# Substitutions in a minibinder against a DUF1273 domain-containing protein

The binder covers a mostly helical surface of a DUF1273 domain-containing protein from Bacillota, where nonpolar side chains lie among charged ones. The starting design is a minibinder of 72 residues. All structures and outcomes here are computed, and none has been tested by experiment.

Target sequence: MRKDITEYKMATITGRQLKIEQTELPENIRRVAFTGHRDLKKYPDFSALKLYEAAEKCILRGAKEFYCGMARGFDLLAGECVLSLKKLYPDIKLVAYIPFETQYETMTDEEIARYMHLKDCADPLLSETFFDSYVRWCMTYRDDRLVEKADVLIAFLREEKGGTAYTVKKFLRKKGDAVLYV

Starting binder sequence: MSEEMSDEELEEKVKEILEEELKKNGGKYPGDFYSLREDLLEFADERGFSDEQIKKVMRVYIVVILEYLIER

The two are predicted to dock like this:
Amino acid sequence: MRKDITEYKMATITGRQLKIEQTELPENIRRVAFTGHRDLKKYPDFSALKLYEAAEKCILRGAKEFYCGMARGFDLLAGECVLSLKKLYPDIKLVAYIPFETQYETMTDEEIARYMHLKDCADPLLSETFFDSYVRWCMTYRDDRLVEKADVLIAFLREEKGGTAYTVKKFLRKKGDAVLYV
Amino acid sequence: MSEEMSDEELEEKVKEILEEELKKNGGKYPGDFYSLREDLLEFADERGFSDEQIKKVMRVYIVVILEYLIER
């Protein structure tokens, strides 16, 4: 019944998205970015196994750098997936792309603890914080930087509008069709 | 390769060990998950797991941790 909402939305967005899921990844992946929704509990079809498999597939194809936007929900879980995979693949790096210094200020205490742990473990040379404080375009600016860096995008997309849809559409237009939908 | 477990059997064992570790930590899991990983490596060593079997154990470990974090 509802397990196929991702397939419906991908077909609705573009017919090529079904083809994209079947397309082989590039041979020499180096950089992967994550994009996804902030409230995972809203989407009971989310699969931690699919996230793990997508990230590991990229590692096995050469990926070294994993770019995370550090938002609540999918981003935090993706960062934690990378840190866990680093125990098997020590050479991979988590890279934090933070839109502004106090991104965490609206998070719960538990989310802040997770956020701060990820930030502490992220690569300090590659990671960036783009603005000192919130500005209206900071999230879009950060998302554009993720798209610019990525060879492959791992996307948790369930909505036609919003930041996740924006990031996926921009990647498809500017970078190509190497999107792993989870 | 002395003994093979199904993915389901391994998942249940990993969940069991996770629950035991949570009891030791007052219902809170350590942020680095180091204790759970070491317990799973000890379990694998006791059974003579090959490198490929250890990778499978670690795959299950990662998925179980991620599912735990979703519920938080």

The binder's third helix supplies most of the starting interface. Its M58, I62, V63, L66, L69 and I70 cover a patch that includes target F46, L49, Y52, L77, E80, L85 and L88. Binder R59 pairs with target E53, and R37, on the second helix, lies near target K87. Each trial modifies the best design so far, called the baseline, and is compared with it.

## Trial 1: V63F

The V63F variant is predicted to bind the target far worse. In the baseline, V63 on the third helix rests against target L49 and Y52. With phenylalanine there, the binder has no reliable modelled placement, so its contacts cannot be read. The ring is probably too large for a space that suits valine, and V63 stays.

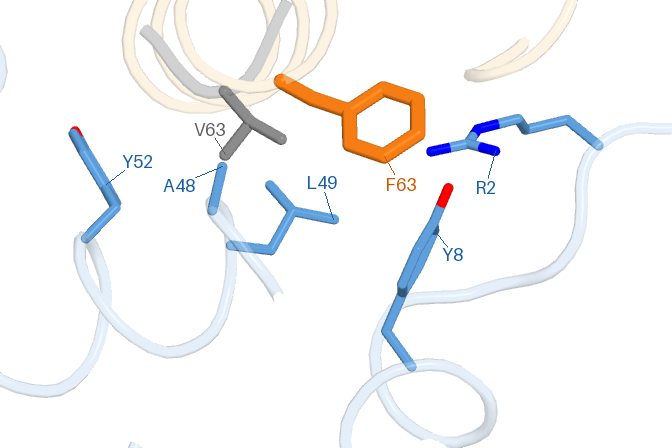
V63F near target A48, L49 and Y52, with the old side chain in gray, the new one in orange and target residues in blue. The close-ups each come from a single predicted structure, whose polar contacts are dashed; a bond that most other predictions lack is treated as absent in the text.

## Trial 2: I70L

With I70L, predicted binding is essentially unchanged relative to the baseline. Near the end of the third helix, I70 touches target F46 and L77, whereas leucine keeps F46 and trades L77 for L40. One nonpolar contact appears to compensate for another, and the substitution is not adopted.

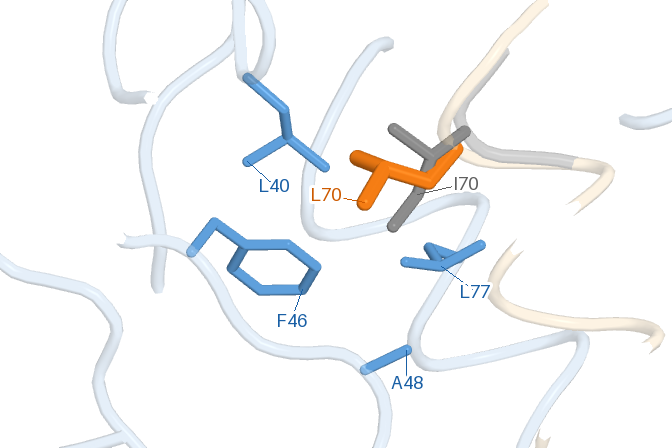
I70L with target L40, F46, A48 and L77.

## Trial 3: R59F

When it comes to R59F, modelled binding gets far worse. R59, on the third helix, lies against target Y52 and forms a salt bridge with E53. The variant cannot be positioned on the target with confidence. A long, flexible, polar side chain plausibly suits this partly acidic site better than a rigid nonpolar ring, and the baseline stands.

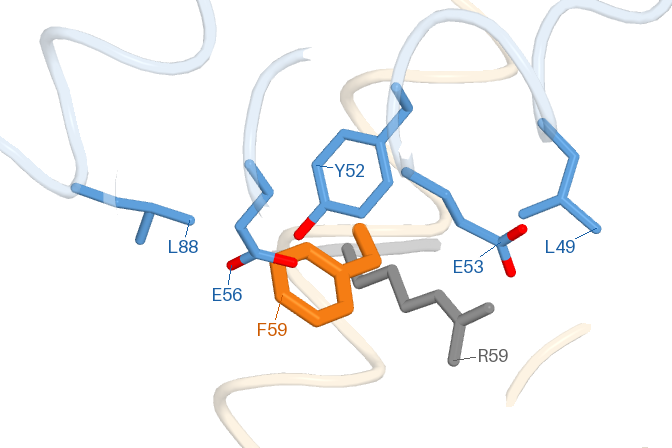
R59F, with the variant laid onto the earlier design's pose, beside target Y52, E53 and E56.

## Trial 4: Y34D

The Y34D variant is expected to bind the target better. Y34, on the second helix, has no stable target contact, but aspartate forms a salt bridge with target K87. Binder Y29 also comes to touch target R114. The gain likely reflects an acidic partner for a lysine that sits close to the binder's own positive R37. Y34D enters the baseline.

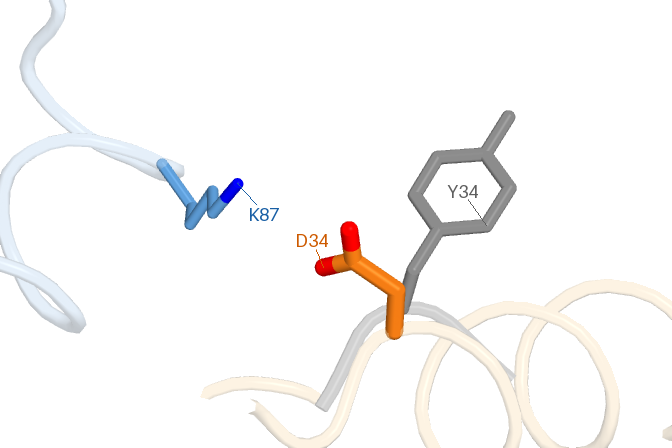
Y34D with target K87.

## Trial 5: P30I and S35P

With P30I and S35P together, predicted binding improves greatly over the baseline. Loop residue P30 makes no lasting contact, whereas I30 lies against target E110 and R114, presumably along their nonpolar stems. Position 35, on the second helix, has no steady contact as either serine or proline.

The binder's G31 gains a backbone hydrogen bond to target H117, and its D32 settles against the same histidine. Binder R72 adds a backbone hydrogen bond to target K41, while Y29 leaves target R114. Moving a proline may reshape the loop to fit this surface, but neither substitution can be credited alone. Both are carried forward.

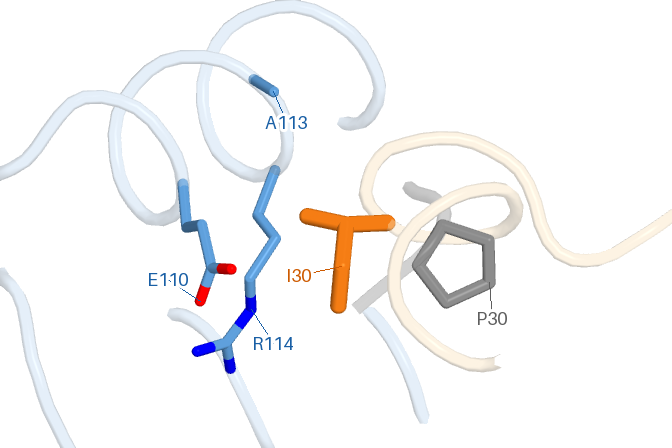
P30I, with the old binder laid onto the new pose, beside target E110, A113 and R114.

## Trial 6: L69I

As for L69I, computed binding becomes far worse. On the third helix, L69 now touches target L77, E80 and R114. Isoleucine keeps L77 and R114 but loses E80, and binder E71 loses a backbone hydrogen bond to target K41. Because the side chains are isomers, shape is the likely cause: branching nearer the backbone may unsettle the end of the helix. L69 is retained.

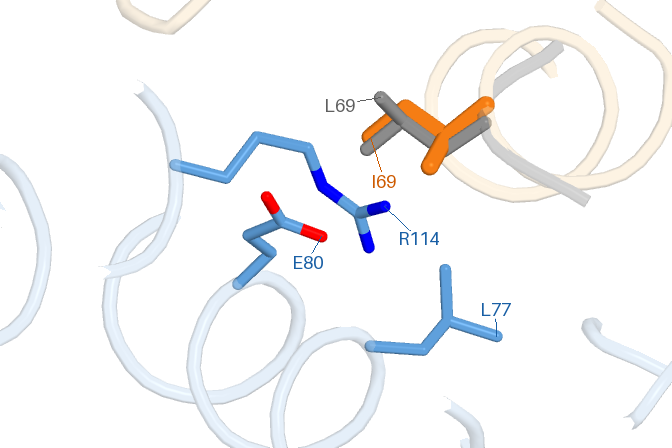
L69I with target L77, E80 and R114.

## Trial 7: I30K and L69W

The variant carrying I30K and L69W is predicted to bind far worse. In the loop, K30 loses the isoleucine's hold on target E110 and R114. W69 keeps target E80 and R114 and reaches E110, but gives up L77.

Binder G31 and D32 both release target H117. Binder R59 exchanges a hydrogen bond to target Y52 for a salt bridge with E53, and R72 rests against target E110. A charged residue in the loop or a bulky ring beside it could displace the loop, and the trial does not separate these effects. Neither substitution is kept.

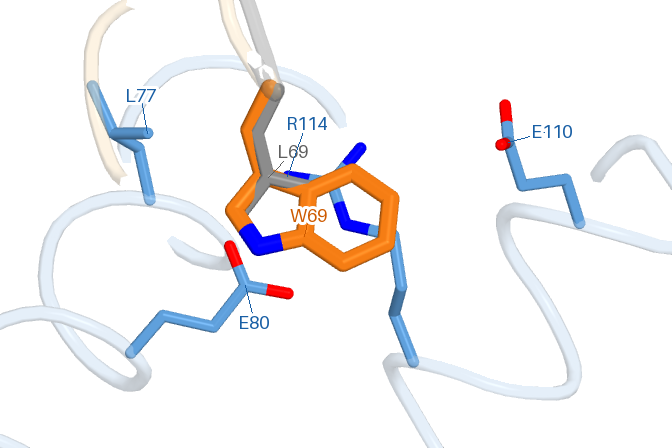
L69W with target L77, E80, E110 and R114.

## Trial 8: R59H and R72V

For R59H with R72V, modelled binding deteriorates relative to the baseline. H59 preserves both the packing and the hydrogen bond with target Y52, but lacks the salt bridge that R59 makes here with E56. At the binder's C-terminus, V72 touches target E110 but loses the salt bridge to it and the backbone hydrogen bond to K41. Weaker charge pairing is a reasonable explanation, though its division between the sites is unknown. Both arginines stay.

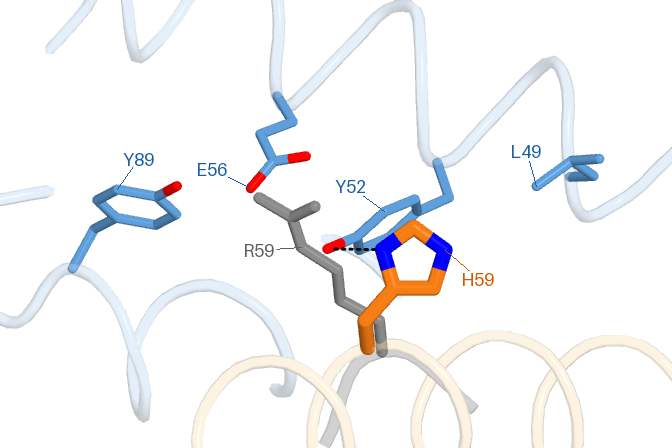
R59H with target L49, Y52, E56 and Y89.

## Trial 9: G31T and R37Y

In the case of G31T and R37Y, predicted binding stays about where it was. T31 replaces the loop's backbone hydrogen bond to target H117 with side-chain packing against A113, R114 and H117. Y37 still touches target K87, without arginine's like charge.

Binder K55 gains a hydrogen bond to target Y89, and R59 trades its hydrogen bond to target Y52 for a salt bridge with E53. Binder I30 loses target R114, and D32 loses target H117. Gains and losses may cancel, and the baseline is unchanged.

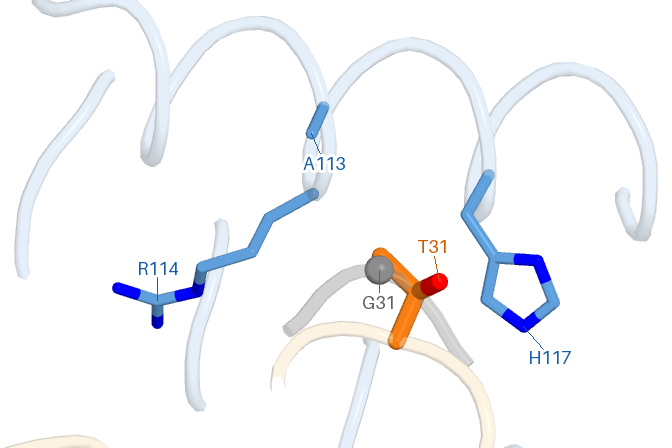
G31T with target A113, R114 and H117.

## Trial 10: R37K

The R37K variant is expected to bind the target worse. Like arginine, lysine on the second helix lies against target K87 and places a positive charge beside it. The contacts are the same, so they do not explain the decline. The substitution is discarded.

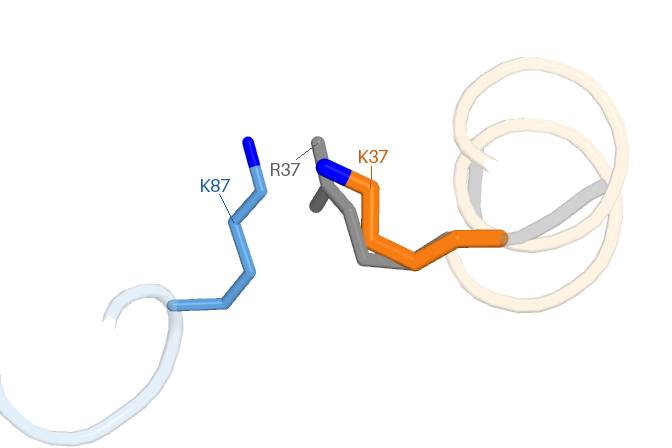
R37K with target K87.

## Trial 11: I70Y

With I70Y, computed binding remains about level with the baseline. Tyrosine keeps target F46, exchanges L77 for L40 and hydrogen-bonds to the backbone of target Y43. Binder E67 also meets target A48 and bonds to its backbone. These additions bring no clear benefit, which, together with I70L, suggests a tolerant position at the edge of the patch. I70 stays.

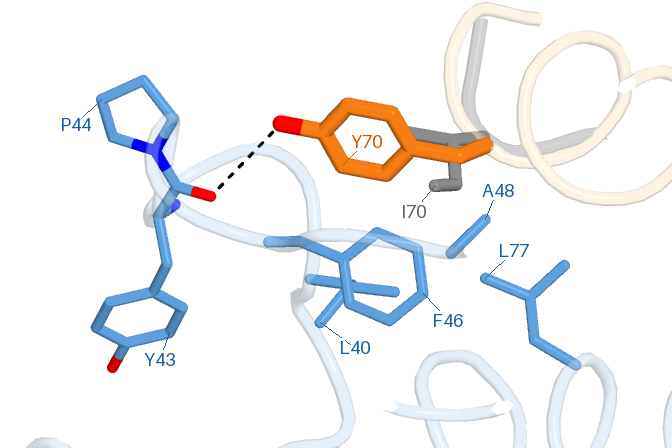
I70Y with target L40, Y43, F46 and L77.

## Trial 12: R37Q

Turning to R37Q, predicted binding gets better. Glutamine keeps the contact with target K87 without the like charge, and it also touches target S84 and hydrogen-bonds to its backbone. Binder E38 gains a salt bridge with target K87, while R59 loses its hydrogen bond to target Y52 and its salt bridge with E56.

Neutral tyrosine gave no net gain when paired with G31T, so removing the charge may be only part of the explanation. Glutamine's ability to reach the target backbone probably contributes. R37Q joins the baseline.

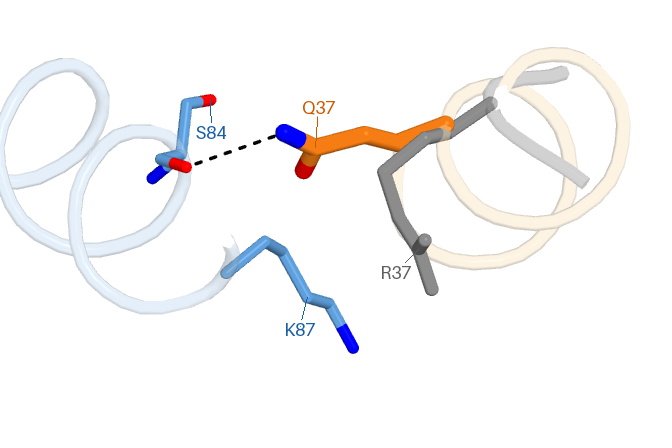
R37Q with target S84 and K87.

## Trial 13: I30R and R59Q

The variant with I30R and R59Q is modelled to bind worse. I30 rests against target E110, whereas R30 only grazes A113. Q59 lies against target Y52, as the arginine does.

Binder G31 loses its bond to target H117, and D34 loses its salt bridge with target K87. Binder K55 gains a salt bridge with target E56, and R72 gains packing against target E110. As with I30K, a basic residue at position 30 accompanies a loosened loop, although R59Q may share responsibility. Neither is adopted.

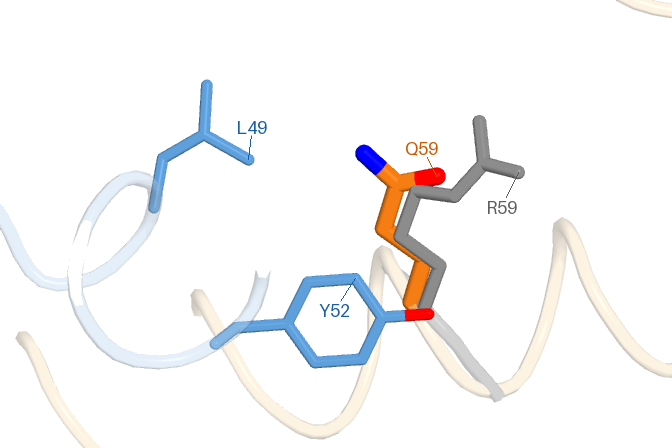
R59Q with target L49 and Y52.

## Trial 14: L66V and R72E

With L66V and R72E, predicted binding falls far below the baseline. L66, central to the third helix's interface, contacts target A48, L77, E80 and C81, but the shorter valine reaches only A48 and L77. E72 loses the salt bridge with target E110 and the backbone bond to K41, which it now only brushes.

Binder G31 loses its bond to target H117, and R59 regains target E56. At target S84, binder M58 replaces I62, and Q37's hydrogen bond shifts off the backbone. An underfilled pocket and a reversed charge are both plausible causes, and the baseline stands.

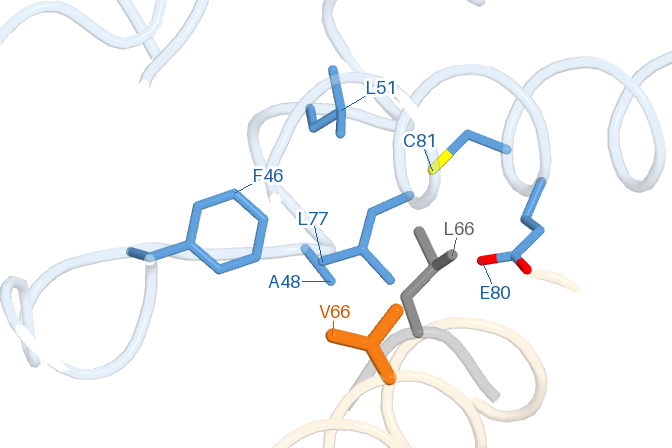
L66V with target A48, L77, E80 and C81.

## Trial 15: G31R and E71S

Regarding G31R and E71S, expected binding gets far worse. R31 touches target H117 but lacks glycine's backbone hydrogen bond. At the end of the third helix, S71 loses the glutamate's marginal contact with target K41.

Binder Y29 moves against target E110, A113 and R114, while binder I30, D32 and L69 lose target E110, H117 and L77, respectively. This suggests a rearranged loop, though neither substitution is tested alone. Both are dropped.

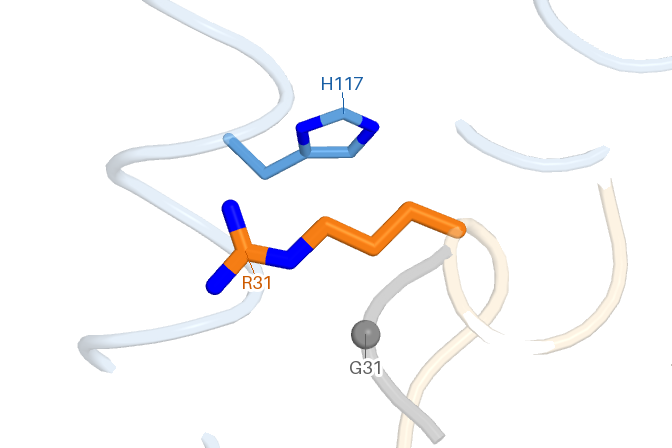
G31R, with the old binder laid onto the new pose, beside target H117.

## The best design and what the target favors

The best design is that of trial 12, which carries P30I, Y34D, S35P and R37Q. It is predicted to bind far better than the starting design, with a confidently modelled interface.

Final binder sequence: MSEEMSDEELEEKVKEILEEELKKNGGKYIGDFDPLQEDLLEFADERGFSDEQIKKVMRVYIVVILEYLIER

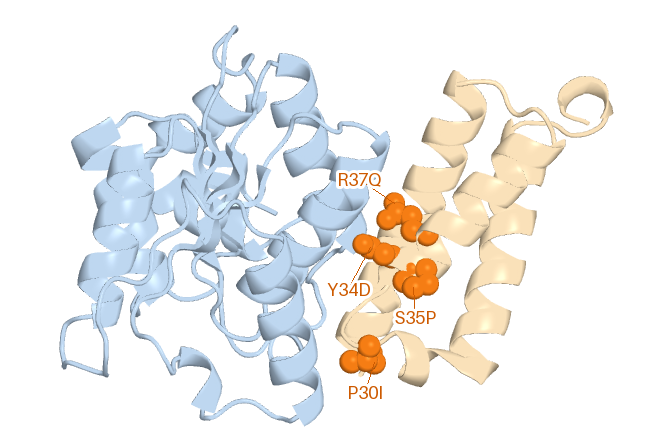
The final complex, with the target in pale blue, the binder in pale orange and the side chains that differ from the start as orange spheres.

The predictions favor a closely fitted aliphatic face on the binder's third helix. M58 and I62 form part of it untested, while the trials support a small V63 and leucines at 66 and 69. Position 70 also accepts leucine or tyrosine, without gain.

Around target K87, the predictions favor an acidic binder residue at 34 and a neutral, hydrogen-bonding glutamine at 37. Toward target E110 and H117, they favor the loop containing I30 and G31, together with P35. Arginines at 59 and 72 are best retained near the target's acidic residues, although R59's salt bridge is absent from the final model.

They disfavor phenylalanine at binder positions 59 and 63, isoleucine at 69 and lysine at 37. Evidence from paired substitutions alone also argues against basic residues at 30 or 31, valine at 66, tryptophan at 69 and an acidic residue at 72.